User: The target is a glycosyltransferase involved in cell wall biogenesis, from Bacteria candidate phyla.

Target sequence: MKTILVLPAYNEENYIGKLINEAKAYVDEIIVVDDHSSDKTAEKAAQAGAIVLKHLINLKKAAALKTGTEAALERKAEIIIFMDSDGQHLPKDLPRFIQPLIEEGYDIVIGARKGGQTMPLFRRWGNQLLEWAARFLFKIKIKDIQSGYRSFRADCYKYLHWQSNGYHADAEMTIRTGKFHLKFKQIFIETIYHDDFKGMTVVDGLYLLAQIFLWRIKL

Starting minibinder sequence: GPRYKKLSDNHYDFESNDDFIEFLDDQAKNASKENIEGFLNFAEQAIKILEKILDVLEKNKGKVSDEIIKEFETFKKHVEDEADLLKKFLQ

In silico complex, binder last:
Amino acid sequence: MKTILVLPAYNEENYIGKLINEAKAYVDEIIVVDDHSSDKTAEKAAQAGAIVLKHLINLKKAAALKTGTEAALERKAEIIIFMDSDGQHLPKDLPRFIQPLIEEGYDIVIGARKGGQTMPLFRRWGNQLLEWAARFLFKIKIKDIQSGYRSFRADCYKYLHWQSNGYHADAEMTIRTGKFHLKFKQIFIETIYHDDFKGMTVVDGLYLLAQIFLWRIKL
Amino acid sequence: GPRYKKLSDNHYDFESNDDFIEFLDDQAKNASKENIEGFLNFAEQAIKILEKILDVLEKNKGKVSDEIIKEFETFKKHVEDEADLLKKFLQ
């Protein structure tokens, strides 16, 4: 099955080339969507052998993923994979995202960050509340609603087609997986944190929760 | 055996709300006041949002299914139960 990796990129000149060189062993094609970088991201991606698409202005991750997905579909992808381009995801995990779609009949595979730095308990409890909201409102039992490492059958894009921007695109795909009763598998992945933590603030968590509520009403 | 399962350092598996309540009780025994208060603040704000949503949905009965209203009521009760449990550890 033709497998295309889609990499949204914004000012990732330090990571993009190595990532592409490692990932090309596992996929048929790599599309990098350069979201109007000011550094050498696009140049280094092209030099590493990726197909590079450039946005005329910065449109954020959700738009970059959409651009890359549409290009992958035009190139006859049967499997599409999303990975962050900032060095936090490991290309060696790509087979774990591909094999369940080919061999086990899954529609989508969603990564879940295994751990790493100890998260304050209230943030862990807050994250679990978000997971319960998805479970109660969309009947999907899932960890790490916002994980950026995922794969899906191209035939399923019509169900997964998101309208959200930023953080909410990944969560919307998760919610749509539940809404349309897609067969999903979740795998736990290692995530490399280069400096500071990231993760949602309390305010970001409340906005996502409100968005999940609105999706139950509108979707 | 335990009513919940550790999947990783930050992830646990729960079959029911009662399993999650047991998990919170176990965790709260060793949690700092600051962690409990942080979650209670988040939970109380979530309850306020749910109350506003439910008020709107009730005023628009007939345009929304009773199932949607019940789903939001069930989730609000879940959050209230979590908050009520954790409040015991601040007394």
């Amino acid at each position: 099955m033709k497998t295309i990796l889609v990499l949204p990129a914004y000012n990732e000149e330090n990571y993009i080339g190595k990532l592409i060189n490692e990932a090309k062993a596992y996929v048929d094609e790599i599309i990098v969507v350069d979201d109007h970088s000011s550094d050498k991201t696009a140049e280094k991606a092209a030099q590493a052998g990726a197909i590079v698409l450039k946005h005329l202005i910065n449109l954020k991750k959700a738009a970059a993923l959409k651009t890359g997905t549409e290009a992958a579909l035009e190139r006859k992808a049967e499997i599409i994979i999303f990975m962050d381009s900032d060095g936090q995801h490991l290309p060696k995990d790509l087979p774990r995202f591909i094999q369940p779609l080919i061999e086990e009949g899954y529609d989508i595979v969603i990564g879940a960050r295994k751990g790493g730095q100890t998260m304050p308990l209230f943030r862990r409890w807050g994250n679990q509340l978000l997971e319960w909201a998805a479970r109660f409102l969309f009947k999907i039992k899932i960890k790490d609603i916002q994980s950026g490492y995922r794969s899906f059958r191209a035939d399923c894009y019509k169900y997964l087609h998101w309208q959200s921007n930023g953080y909410h695109a990944d969560a919307e795909m998760t919610i749509r997986t539940g809404k349309f009763h897609l067969k999903f598998k979740q795998i736990f992945i290692e995530t490399i944190y280069h400096d500071d933590f990231k993760g949602m603030t309390v305010v970001d968590g409340l906005y996502l929760l409100a968005q999940i509520f609105l999706w139950r009403i509108k979707l | 055996g335990p009513r919940y399962k550790k999947l990783s350092d930050n992830h646990y598996d729960f079959e029911s709300n009662d399993d999650f309540i047991e998990f919170l009780d176990d965790q709260a025994k060793n949690a700092s006041k600051e962690n409990i208060e942080g979650f209670l603040n988040f939970a109380e704000q979530a309850i306020k949002i749910l109350e506003k949503i439910l008020d709107v949905l009730e005023k628009n009965k007939g345009k929304v299914s009773d199932e949607i209203i019940k789903e939001f009521e069930t989730f609000k009760k879940h959050v209230e139960d979590e908050a009520d449990l954790l409040k015991k550890f601040l007394q």

Model: Every structure and binding effect here comes from computed models of the complex, not from measurement.

User: Rate L24F in the binder: helps, hurts, or neutral?

Model: It is predicted to hurt. L24, in helix 1, rests against the target's W125. With phenylalanine, the candidate has no reliable modelled placement, so its new contacts are unknown. The rigid ring may fit poorly beside the tryptophan. The starting design remains the parent, the best so far.

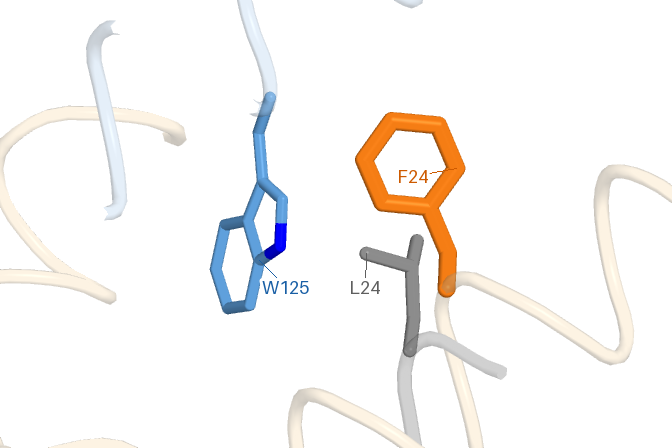
L24F is shown near the target's W125, with the old side chain gray, the new one orange and the target residue blue. In every panel, a dashed line is a polar contact in that particular model; some don't hold up in repeat predictions, and the text doesn't count them.

User: I'm planning to introduce V79Y. What happens to binding?

Model: Predicted binding decreases, so the change is dropped. V79, in helix 3, touches the target's L129, while the tyrosine candidate cannot be positioned with confidence. A broad, stiff ring may be hard to accommodate here.

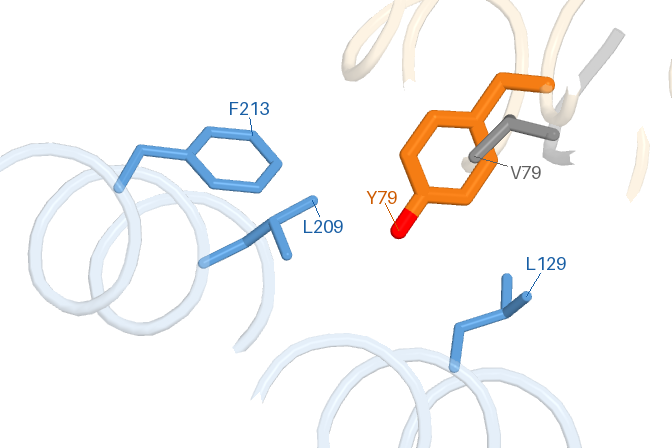
V79Y is shown with the target's L129, L209 and F213.

User: Rate A31L as positive, negative, or null for affinity.

Model: Negative, the prediction suggests. A31 lies in a binder loop against the target's W125, and with leucine the binding arrangement becomes uncertain. There may be room for a methyl group and little more. Alanine stays.

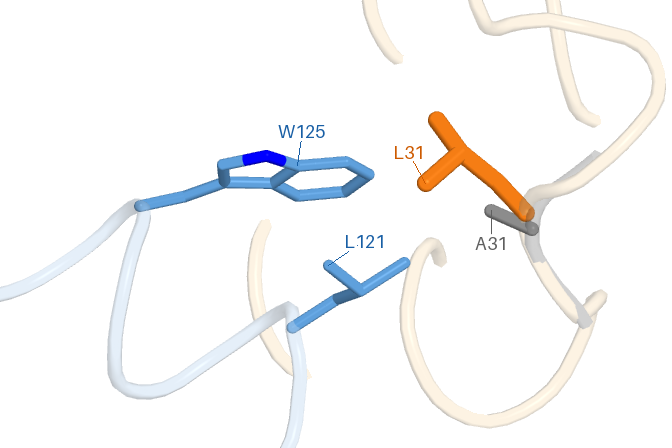
A31L is laid onto the parent's pose beside the target's L121 and W125.

User: Is binding to the target diminished in the E71M candidate?

Model: Yes, predicted binding is diminished. E71, in helix 3, forms salt bridges with the target's K139 and R216. Uncharged methionine can make neither, which may be why this candidate has no clear position on the target. The parent keeps its glutamate.

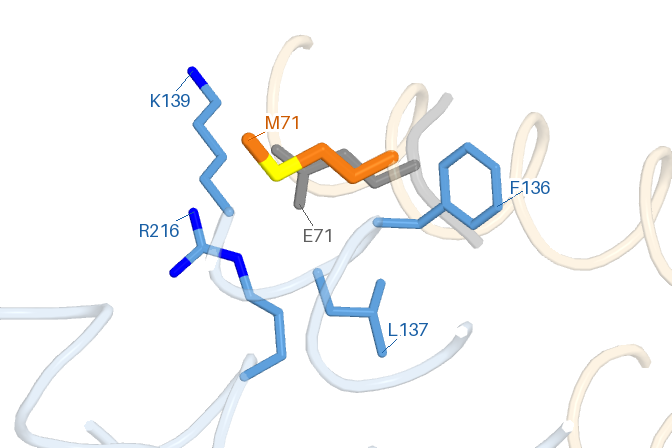
E71M is shown with the target's F136, L137, K139 and R216.

User: Rate F14D: helps, hurts, or neutral?

Model: It hurts in the prediction, and F14 is retained. This loop residue lies against the target's Q128 and W132, with backbone hydrogen bonds to the target's R135 and K141. The aspartate candidate yields no dependable pose. A short, charged side chain probably cannot replace the ring, which may also steady the backbone for those bonds.

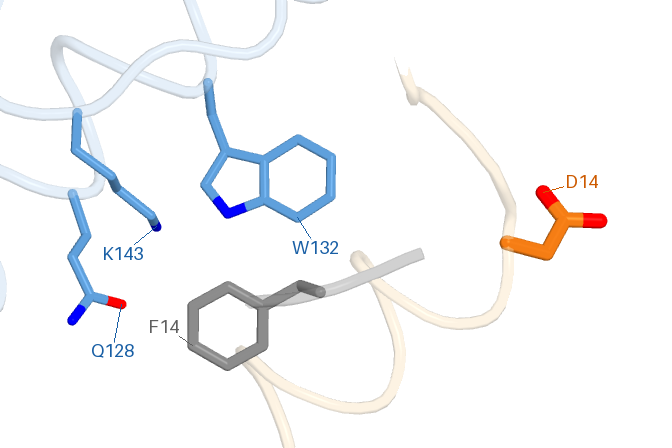
F14D is laid onto the parent's pose near the target's Q128, W132 and K143.

User: Suppose I introduce V79R. What happens to binding?

Model: Predicted binding increases greatly, and this candidate becomes the parent. Arginine in helix 3 touches the target's L129, as valine does. Elsewhere, the binder's H11 gains contact with the target's D144, and its F23 with the target's W125. The binder's N10 and H78 lose the target's R124 and F136 respectively, and its N35 loses a hydrogen bond to the target's F122 backbone.

Arginine's flexible stem may cover the leucine where a rigid tyrosine cannot, leaving the charged tip in water. No salt bridge to the target appears for it, and the contacts do not explain the size of the gain.

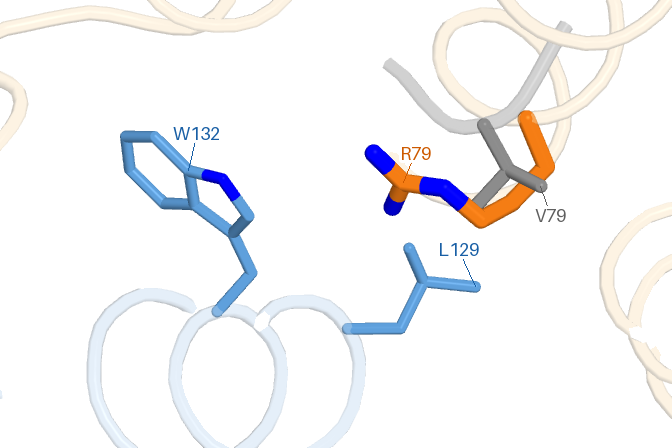
V79R is shown with the target's L129 and W132.

User: Is F39Q positive, negative, or null for affinity?

Model: Strongly negative, as modelled. F39, in helix 2, nestles among the target's F122, W125, G126 and L129. With glutamine, the complex is too uncertain to interpret. A polar amide is probably a poor substitute for a ring on such a greasy patch, and F39 stays.

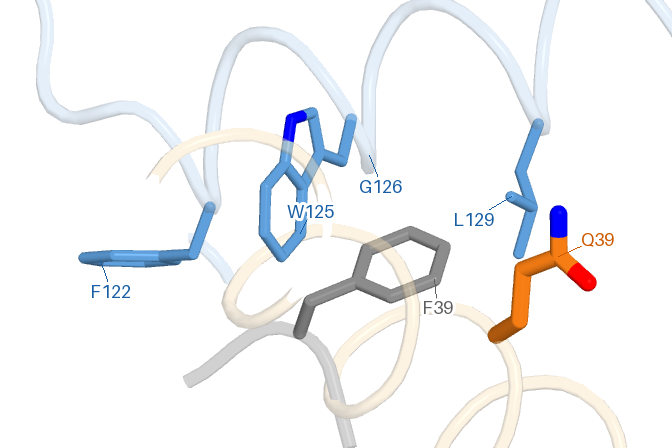
F39Q is laid onto the parent's pose among the target's F122, W125, G126 and L129.

User: Is binding diminished with S8E?

Model: No, it is predicted to be enhanced, making S8E+V79R the parent. Serine in strand 1 contacts the target's K114, whereas glutamate only grazes the target's F188. The binder's D9 now meets K114, its D13 gains a salt bridge with the target's R135, and its F72 reaches the target's L137. The binder's L7 and H11 lose contact with the target's F188 and D144 respectively. Since glutamate itself touches so little, the benefit may be indirect, perhaps from added negative charge near the target's lysines.

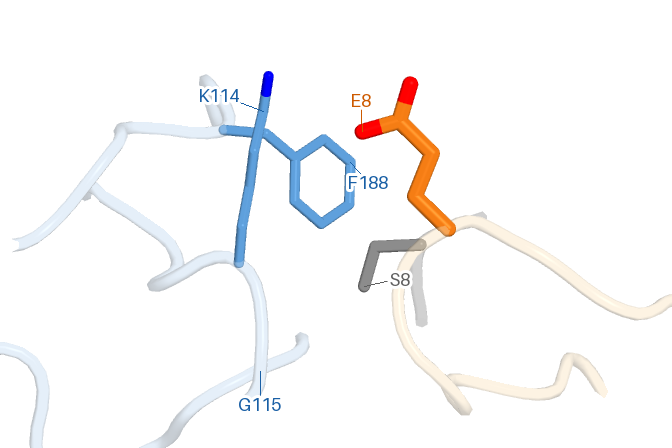
S8E is shown with the target's K114, G115 and F188.

User: Rate D13A: helps, hurts, or neutral?

Model: It is expected to hurt badly. D13, in strand 2, pairs with the target's positively charged R135 and K141. Alanine cannot form those salt bridges, and the candidate finds no convincing placement. The charge pairing probably helps anchor this strand, so aspartate stays.

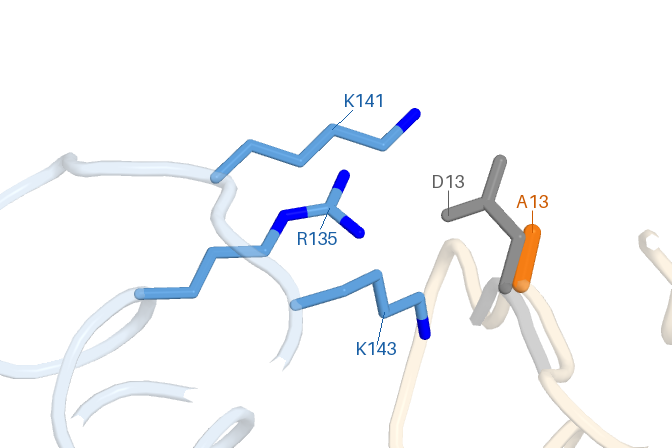
D13A is shown with the target's R135, K141 and K143.

User: I'm planning to introduce E71L. What happens to binding?

Model: Computed binding falls sharply, and the change is dropped. In this parent, E71 links helix 3 to the target's R216 through a salt bridge. Leucine, like methionine, leaves the pose unresolved, suggesting that a nonpolar side chain cannot make up for the missing charge.

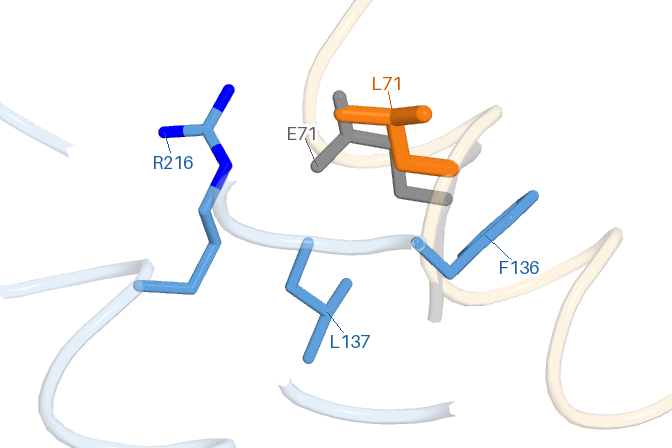
E71L is shown with the target's F136, L137 and R216.

User: Rate G38I as positive, negative, or null for affinity.

Model: Negative, according to the model. G38, in helix 2, hardly reaches the target's F122. Isoleucine does lie against that ring, but the binder's F42 loses contact with the target's G126. The extra bulk may keep the helix from seating closely. Glycine stays.

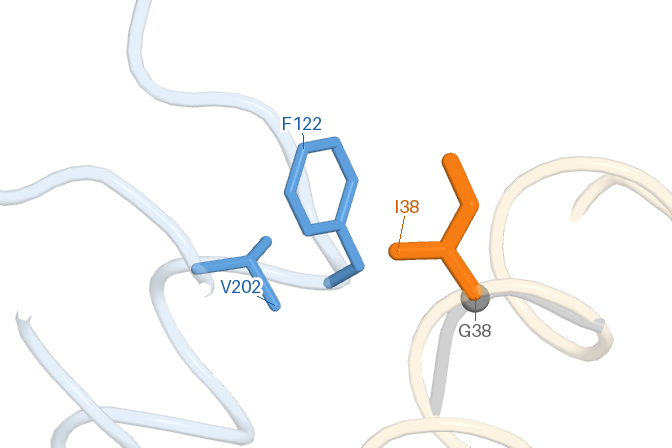
G38I is shown with the target's F122 and V202.

User: Is binding diminished in the F72Q candidate?

Model: Yes, predicted binding is greatly diminished. F72, in helix 3, sits against the target's L137, F213, R216 and I217. Glutamine keeps only F213, adding a hydrogen bond to its backbone. That bond apparently cannot repay the loss of broad hydrophobic packing, and F72 is retained.

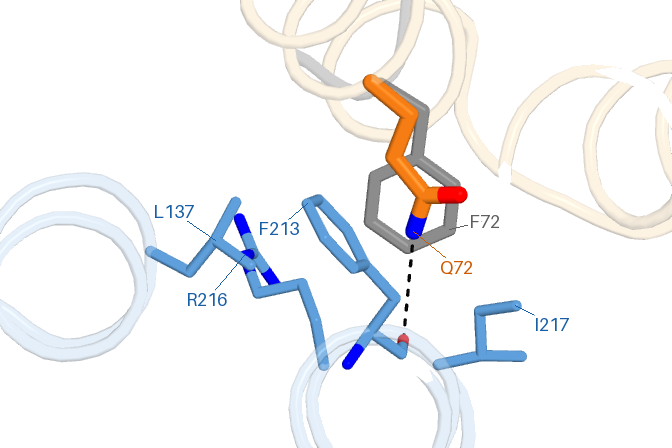
F72Q is shown with the target's L137, F213, R216 and I217.

User: Does Y12K help, hurt, or make no difference?

Model: It hurts considerably in the prediction. Y12, in strand 2, leans on the target's Q128 and makes a backbone hydrogen bond to the target's K143. Lysine holds no consistent contact. The binder's D9 also loses the target's K114, and its D13 loses the salt bridge to R135, although its F75 gains the target's L209. The ring may help hold this stretch in place, and tyrosine stays.

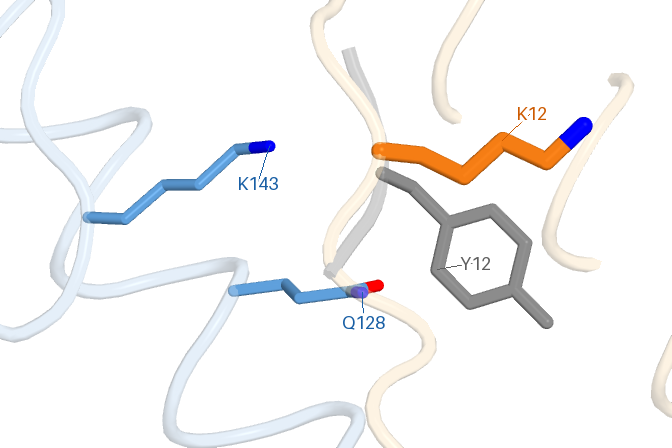
Y12K is shown with the target's Q128 and K143.

User: What happens to binding if I introduce L57Y?

Model: Modelled binding decreases. L57, in helix 2, touches the target's I217. Tyrosine keeps that contact, meets the target's F213 and hydrogen bonds to its backbone, but the binder shifts. Its D9 gains a salt bridge with the target's K114, and its N10 a hydrogen bond to the target's G115. Meanwhile, the binder's D13 and F14 lose their bonds to the target's R135, and F14 leaves the target's W132. Fitting the larger ring seems to cost more than it adds, so L57 stays.

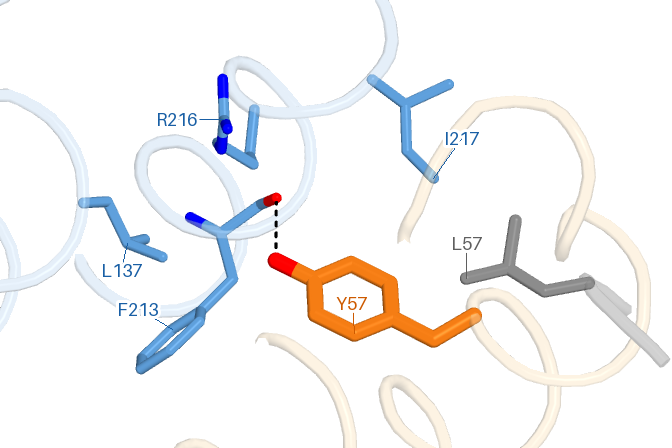
L57Y is shown with the target's L137, F213, R216 and I217.

User: Rate A46V as positive, negative, or null for affinity.

Model: Positive, the prediction suggests, and S8E+A46V+V79R becomes the parent. A46, in helix 2, only brushes the target's L206 and L209. Valine settles against the target's L209 and F213, probably filling a small hydrophobic gap. The binder's Q27 also gains a hydrogen bond to the target's W125, and its E71 a contact with the target's F136.

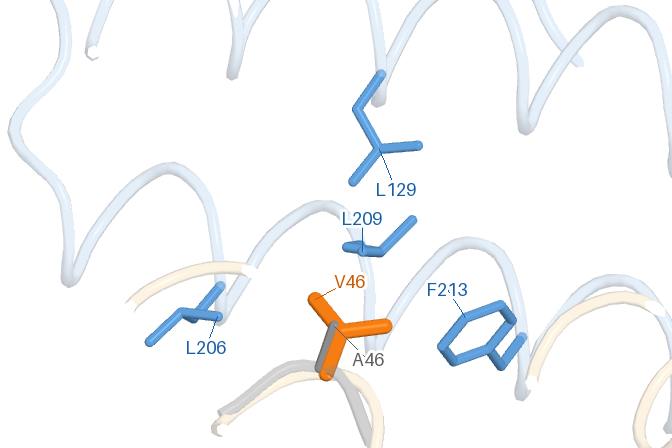
A46V is shown with the target's L129, L206, L209 and F213.

User: Is binding diminished with H11Y?

Model: Yes, it is predicted to be much weaker. H11, in strand 2, hydrogen bonds to the target's R113 backbone and touches its K143 and F188. Tyrosine keeps all of this and adds packing against the target's R113 and D144, while the binder's F42 and F75 gain the target's V202 and W132 respectively. However, the binder's D9 loses the target's K114, and the target's W125 loses both its hydrogen bond with Q27 and its contact with A31. The bigger ring may disturb the wider fit, though the contacts do not clearly explain so large a drop. Histidine stays.

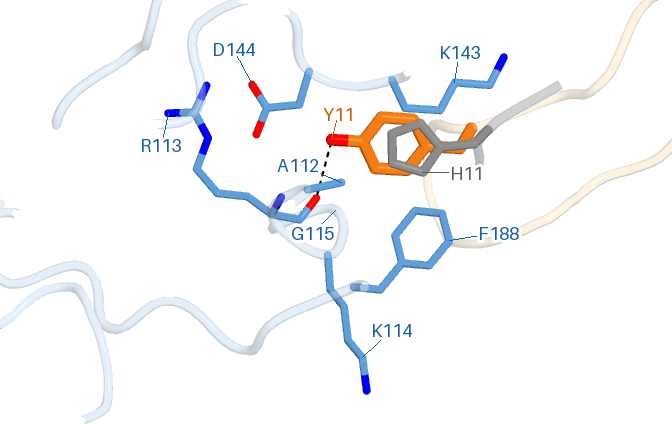
H11Y is shown with target residues including R113, K114, K143, D144 and F188.

User: Rate E71L on the current parent: helps, hurts, or neutral?

Model: Again it is predicted to hurt badly, and it is dropped. E71 now rests on the target's F136 as well as pairing with R216. Leucine merely skims the target's L137 and R216, and the backbone hydrogen bond between the binder's D9 and the target's G115 disappears. This again points to the value of the negative charge on helix 3.

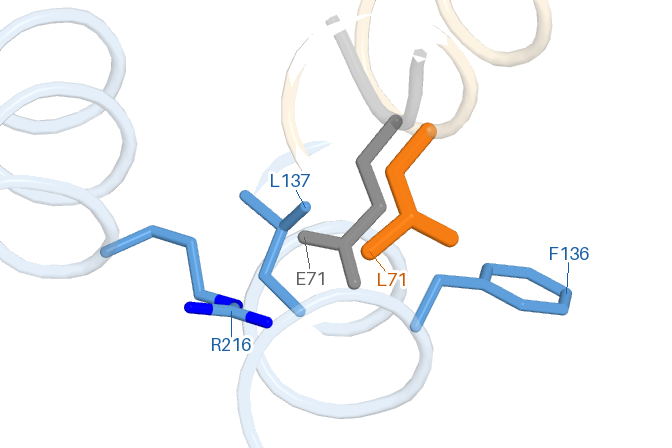
E71L is shown beside the target's F136, L137 and R216.

User: I'm planning to introduce N17H. What happens to binding?

Model: Predicted binding decreases, so N17 stays. At this helix 1 position, either side chain only grazes the target's W132. The binder's E15 trades its salt bridge with the target's R135 for a backbone hydrogen bond, and its F20 trades the target's L129 for W132. The binder's F42 gains the target's V202, while its Q27 loses the hydrogen bond to W125. The local contact does not explain the decline, which may be indirect.

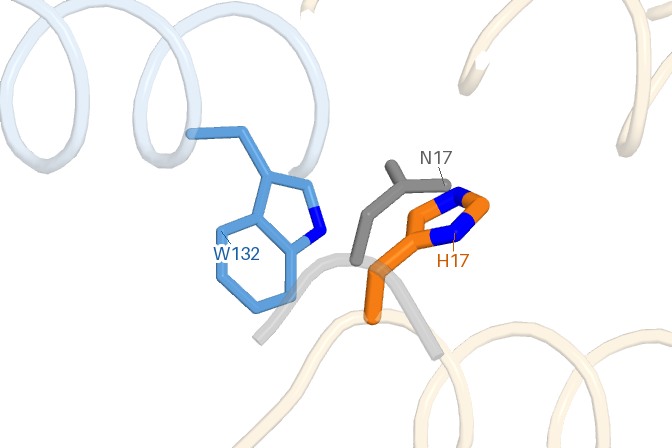
N17H is shown with the target's W132.

User: Which design is best overall?

Model: S8E+A46V+V79R, which has a confidently modelled interface and is predicted to bind far better than the start.

Final sequence: GPRYKKLEDNHYDFESNDDFIEFLDDQAKNASKENIEGFLNFAEQVIKILEKILDVLEKNKGKVSDEIIKEFETFKKHREDEADLLKKFLQ

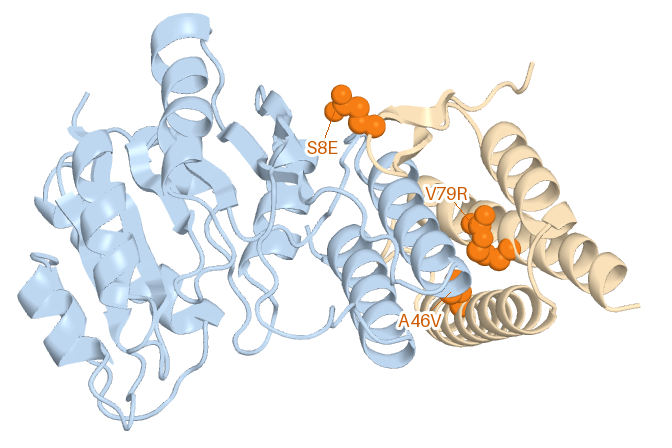
The whole final complex is shown with the target pale blue, the binder pale orange and the side chains of S8E+A46V+V79R as orange spheres.

User: What does this target want from a binder?

Model: The predictions favor hydrophobic cover for its helices. The binder's F14 lies on the target's Q128 and W132, F39 on its W125, G126 and L129, and F72 on its L137, F213, R216 and I217. Valine suits binder position 46, against the target's L209 and F213. At binder position 79, arginine is preferred to valine or tyrosine.

They also favor acidic side chains facing the target's basic ones, with the binder's D13 at the target's K141 and its E71 at the target's R216. Glutamate is favored at binder position 8, probably indirectly. In strand 2, the binder's H11 and Y12 supply hydrogen bonds to the target's R113 and K143.

The models argue against removing the acids at 13 and 71, or replacing the rings at 12, 14, 39 and 72 with polar or charged side chains. They also disfavor the larger residues tried at binder positions 11, 17, 24, 31, 38 and 57, even where these add local contacts.